Designing a nanobody against a Dictyostelium PH domain protein

The target is the PH domain-containing protein DDB_G0287875 from Dictyostelium discoideum.

Target sequence: SKGKSGWLLRKRPGRYDKLYSVSKADKYLRLYENEDTDNDPLYELSLENSIIELKQDLHLQLTLGNSERYIFTHESESEIVSWAQELQATMN

Starting nanobody, numbered sequentially: AVQLQASGGGFVQPGGSLRLSCAASGFTFSTYEMGWFRQAPGKEREFVSTISSSGSDIDYADSVKGRFTISRDNSKNTVYLQMNSLRAEDTATYYCARWDYRGDAFDIWGQGTQVTVSS

Predicted structure:
């Protein structure tokens, strides 16, 4: 995988938080406040031993090795499908 | 059986403190975002606070910011609410609840614990 960058919506109670998301070959998903990735990410999520599931409602569930869960979506169906494929490929 | 058991309420004078606990059983607690709500007699249930599955993301109602602190201990399947600088208007039954992302709604509720703030 060559990696992927782009906006994702993270589901929280009563809202979605828009996060600029970056996946690279180091098997981390980094979530930034904006496109300025020179700043520290708000989150660094290790994909090692994680589970990635794209649900029928087009929400992407990422369950980390410690059982913590993040839920993402996107306005574009093709984009969230692409993210699911990218993250799965990175873990393989 | 999926259950939430809230405890720690009581009587306290204005300016006092209480710590509420909510013990969870019957589900994988560490993967769920949790919340606290309260309801005073004759009023609608109102949002107090939420905490993400990791504990890294927290929201508070404006009326409690700076006075209440939500936390969780995933090893004990427990969510907490530390309530400081209590006021008469904090008097309510406090409920903990589990959030379900699919409905964007809290689907499992505890029975509540009473907090009464009076001089």
């Amino acid at each position: 995988s060559k990696g992927k960058s782009g906006w994702l919506l993270r589901k929280r109670p009563g809202r979605y938080d828009k996060l600029y998301s970056v996946s690279k070959a180091d098997k981390y998903l980094r979530l930034y406040e904006n496109e300025d990735t020179d700043n520290d990410p708000l989150y660094e999520l290790s994909l090692e031993n994680s589970i990635i599931e794209l649900k029928q409602d087009l929400h992407l569930q990422l369950t980390l090795g410690n059982s913590e869960r993040y839920i993402f979506t996107h306005e574009s169906e093709s984009e969230i499908v692409s993210w699911a494929q990218e993250l799965q490929a990175t873990m393989n | 059986a999926v259950q939430l058991q809230a405890s720690g309420g009581g009587f306290v004078q204005p300016g006092g403190s209480l710590r509420l606990s909510c013990a969870a059983s019957g589900f994988t607690f560490s993967t769920y975002e949790m919340g606290w709500f309260r309801q005073a007699p004759g009023k609608e249930r109102e949002f107090v606070s939420t905490i993400s599955s990791s504990g890294s993301d927290i929201d508070y109602a404006d009326s409690v910011k700076g006075r209440f602190t939500i936390s969780r201990d995933n090893s004990k399947n427990t969510v907490y609410l530390q309530m400081n600088s209590l006021r008469a208007e904090d008097t309510a039954t406090y409920y903990c609840a589990r959030w379900d992302y699919r409905g964007d709604a809290f689907d499992i509720w505890g029975q509540g614990t009473q907090v009464t703030v009076s001089s």

Every structure and binding outcome here is predicted by computation rather than measured.

Do the nanobody swaps S56M and D104Q enhance affinity over the starting parent? No, predicted affinity falls sharply. In the parent, CDR2's S56 only grazes the target, while CDR3's D104 forms a salt bridge with target K11 and hydrogen-bonds to the G14 backbone. Losing that charge is a plausible cause, but the variant has no reliable bound structure to inspect. Only improvements carry forward, so both swaps are dropped.

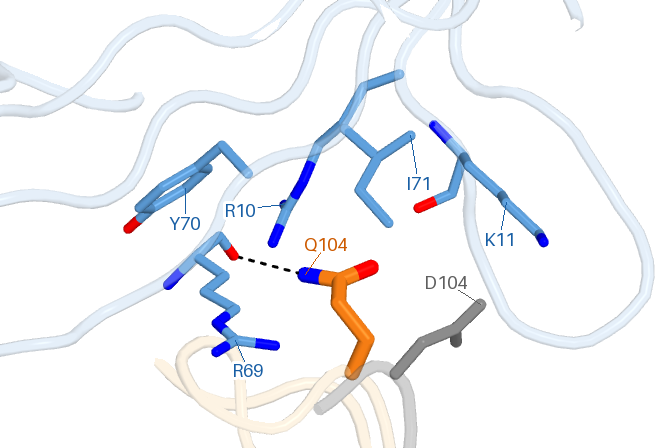
D104Q near target K11 and R69, with the parent overlaid on the new pose (old side chain gray, new orange, target residues blue). Each close-up shows one of several predicted models, with close polar atoms joined by dashes; a bond that most other predictions lack is treated as absent in the text.

Are T50M and S52Q a gain or a loss for binding? Seemingly a large predicted loss. In CDR2, M50 still rests against target P13, while Q52 reaches target E68 and the R69 backbone. The nanobody shifts, and its S53 loses a hydrogen bond to that backbone, suggesting that one or both longer side chains fit poorly.

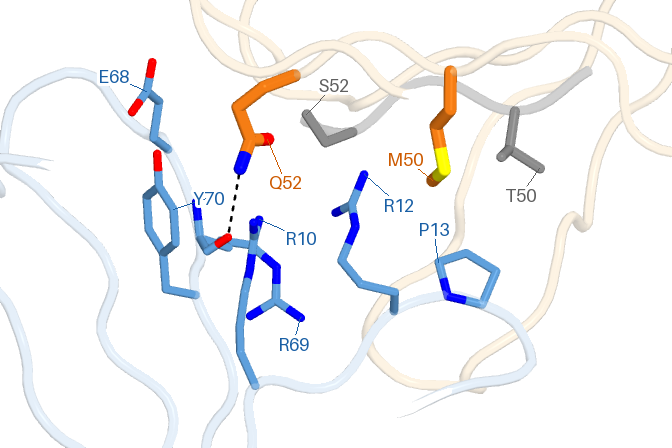
S52Q and T50M with target P13, E68 and R69.

Does the nanobody lose or gain affinity with T31S and S53T? It gains predicted affinity and becomes the parent. In CDR1, the smaller S31 trades packing against target S67 for a hydrogen bond to its backbone. In CDR2, T53 keeps the bond to target R69 and adds contact with E68. Either swap could be responsible.

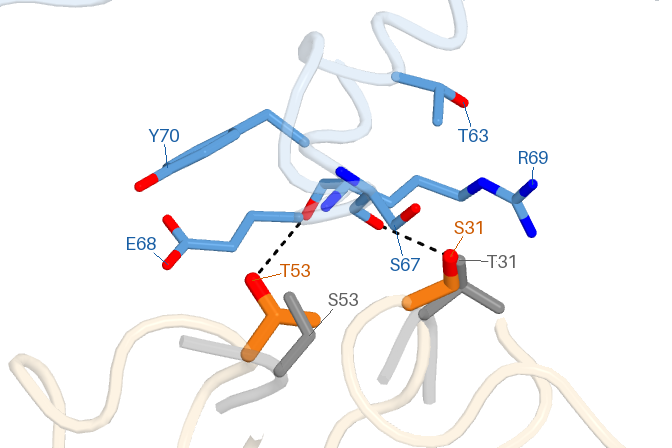
T31S and S53T with target S67, E68 and R69.

Would T53S, S56R and R102E loosen the nanobody's grip? No, the modelled grip stays about the same, and the parent stands. R56 lies against target Y43, which serine only brushed, and binder S54 takes over position 53's contact with target E68. In CDR3, R102 skimmed target D57, whereas E102 makes no lasting contact.

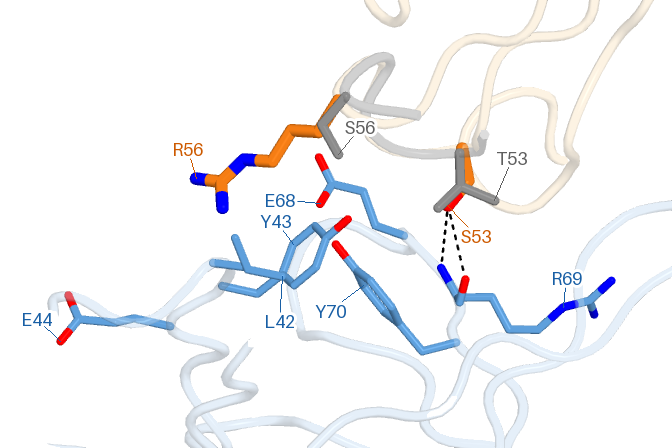
T53S and S56R with target Y43, E68 and R69.

Do T53A and Y101S improve or worsen binding? They greatly worsen predicted binding. Alanine lacks the hydroxyl that bonded to the target's R69 backbone. In CDR3, Y101 laid its ring against target H59 and I71, while serine hardly reaches I71. Both losses could matter.

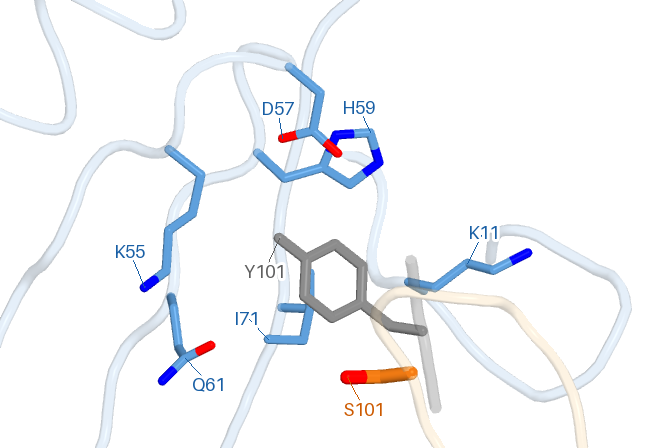
Y101S with target H59, Q61 and I71.

Do S30N and T50I improve recognition of the target? No, predicted recognition is essentially unaffected, so neither is kept. CDR1's N30 meets target N66 and S67 as serine did, and I50 preserves the contact with target P13. Bonds gained and lost elsewhere may cancel out.

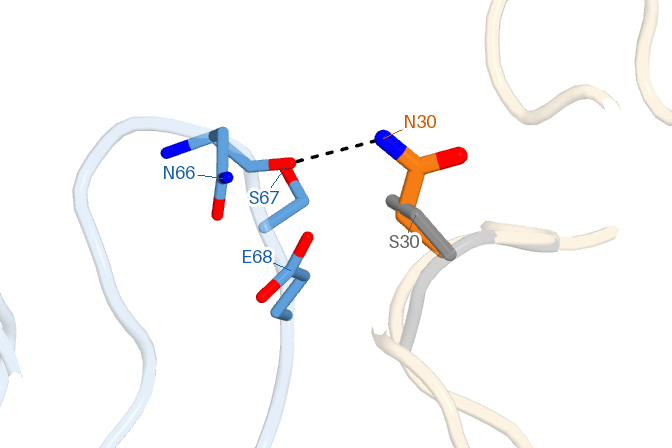
S30N with target N66, S67 and E68.

Do T53S and S56R alone enhance affinity over the parent? Yes, predicted affinity is enhanced, and both carry forward. R56 again settles against target Y43, a pairing that suits arginine's flat, charged tip, while S53 keeps its bond to the target's R69 backbone. The earlier trial with this pair differed only by R102E, which apparently erased the benefit, perhaps by placing negative charge near target D57.

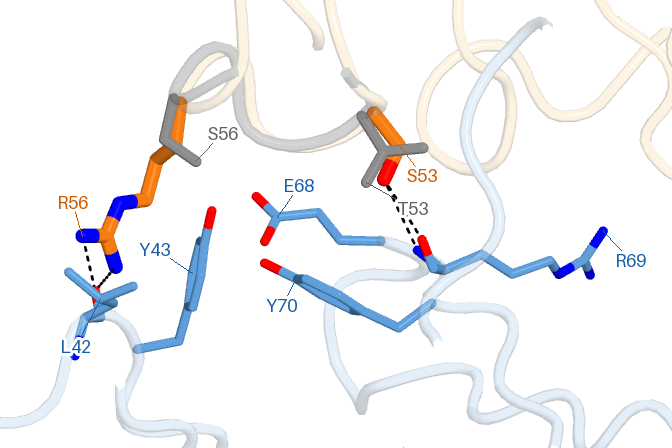
T53S and S56R with target L42, Y43 and R69.

Is D104W a gain or a loss? The prediction is a heavy loss. Tryptophan touches target K11, D57, H59 and I71, but gives up the K11 salt bridge and the G14 backbone bond. This single swap suggests that broader contact cannot replace aspartate's well-placed charge, though the added bulk may also hurt.

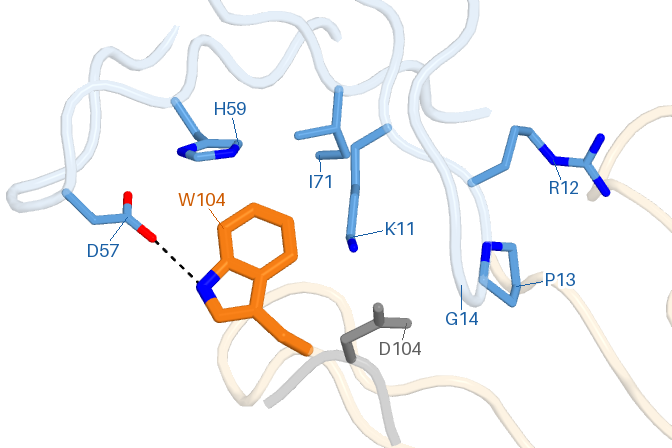
D104W with target K11, G14, D57, H59 and I71.

With W99I and Y101R, is affinity lost or gained? Much of the predicted affinity is lost. In the parent's CDR3, W99 covers target K11, R12 and P13, and Y101 rests on target H59 and I71. Without the two rings, no convincing binding arrangement emerges, and the trial cannot separate their contributions.

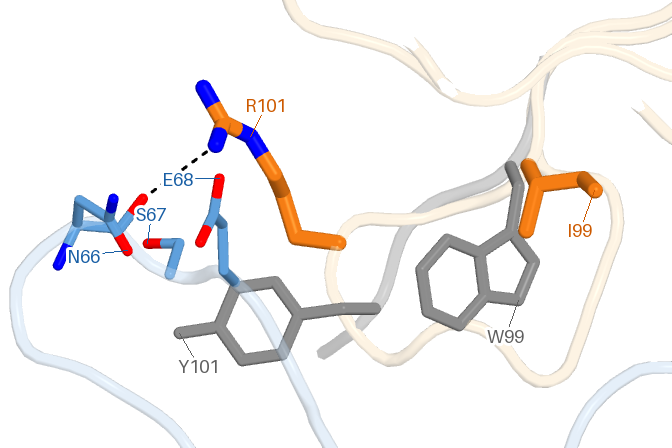
Y101R and W99I near target N66, S67 and E68, with the parent overlaid on the new pose.

Would a variant with S30K and R56S lose grip? Yes, its grip is expected to loosen. K30 sits more firmly against target N66 and S67 than serine does in this parent, but S56 surrenders most of the contact with target Y43. That loss may outweigh anything lysine adds.

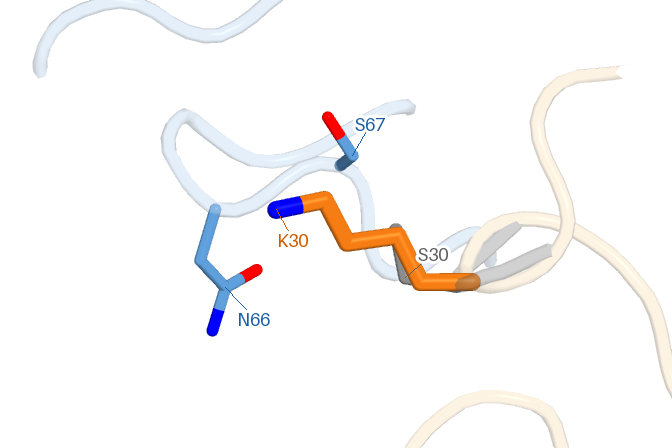
S30K with target N66 and S67.

Does R56Y improve or worsen binding? It slightly worsens predicted binding. Tyrosine might seem a natural partner for the ring of target Y43, yet it finds no stable contact. This supports a modest contribution from the arginine.

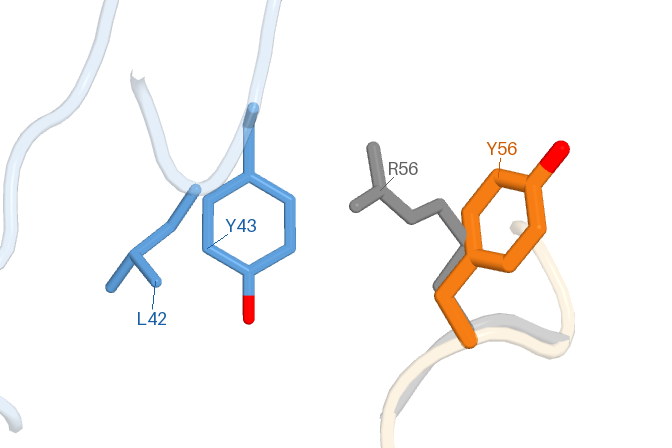
R56Y with target L42 and Y43.

Do S52D and G103N confer better recognition? Yes, predicted recognition improves slightly, making this the parent. S52 only skirted target R10 and R12, whereas D52 forms a salt bridge with R10 and takes over binder D57's hydrogen bond to target Y43. CDR3 position 103 makes no persistent contact before or after, so the new charge looks the likelier cause.

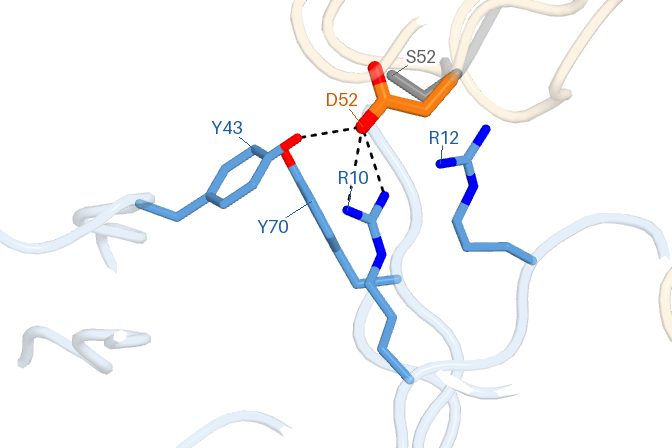
S52D with target R10, R12 and Y43.

Do E33Q and R102K enhance affinity? No, computed affinity is greatly diminished, and the variant has no dependable placement on the target. In the parent, CDR1's E33 forms a salt bridge with target R12, which neutral glutamine cannot make. R102K keeps the charge at a position with no lasting contact, so E33Q is the likelier culprit, though it is not tested alone.

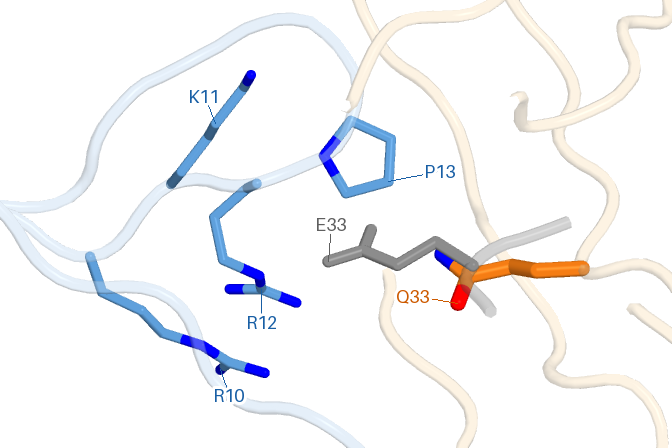
E33Q with target R10, K11, R12 and P13.

Are T50S and N103G a gain or a loss? The prediction is a wash, and the parent stays. S50 loses threonine's contact with target P13, perhaps offset by a new bond from binder R56 to the target's L42 backbone. Position 103 stays clear of the target as glycine, consistent with asparagine contributing little.

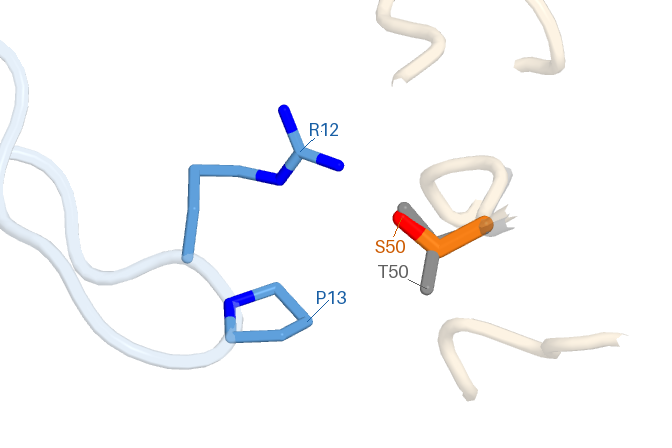
T50S with target R12 and P13.

The best design carries T31S, S52D, S56R and G103N, with position 53 back at its original serine. It is predicted to bind far better than the starting nanobody, through a confidently modelled interface.

Final sequence: AVQLQASGGGFVQPGGSLRLSCAASGFTFSSYEMGWFRQAPGKEREFVSTIDSSGRDIDYADSVKGRFTISRDNSKNTVYLQMNSLRAEDTATYYCARWDYRNDAFDIWGQGTQVTVSS

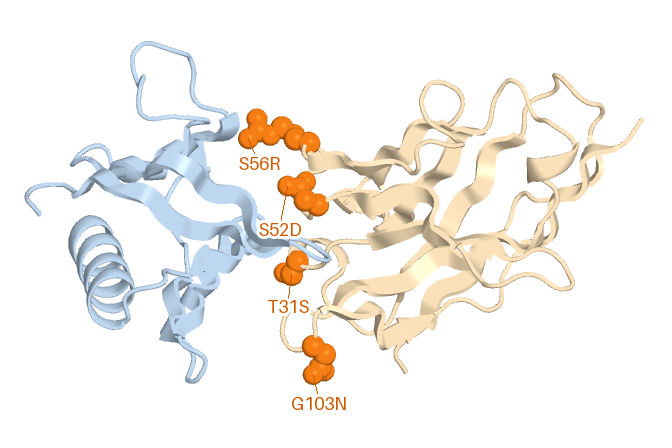
The final complex, with the target pale blue, the nanobody pale orange, and the side chains from T31S, S52D, S56R and G103N as orange spheres.

Against this target, the predictions favor acidic side chains facing the basic stretch of R10, K11, R12 and R15. The nanobody supplies E33, D52, D57, D59 and D104, and every trial that removes the charge at 33 or 104 fares far worse. They also favor aromatic rings in CDR3, with W99 over target K11, R12 and P13, and Y101 against target H59 and I71, although neither is swapped on its own.

Around that core, the preferred designs use small hydroxyl side chains at binder positions 31 and 53 to bond to the backbone of target S67 and R69, and an arginine at 56 to lie against target Y43. Binder positions 30, 50 and 103 appear to tolerate modest swaps. The predictions argue against neutralizing the salt bridges or removing the rings and, more tentatively, against long side chains at 50 and 52 together or an acid at 102. Negative charge seems to help where a positive partner on the target is within reach.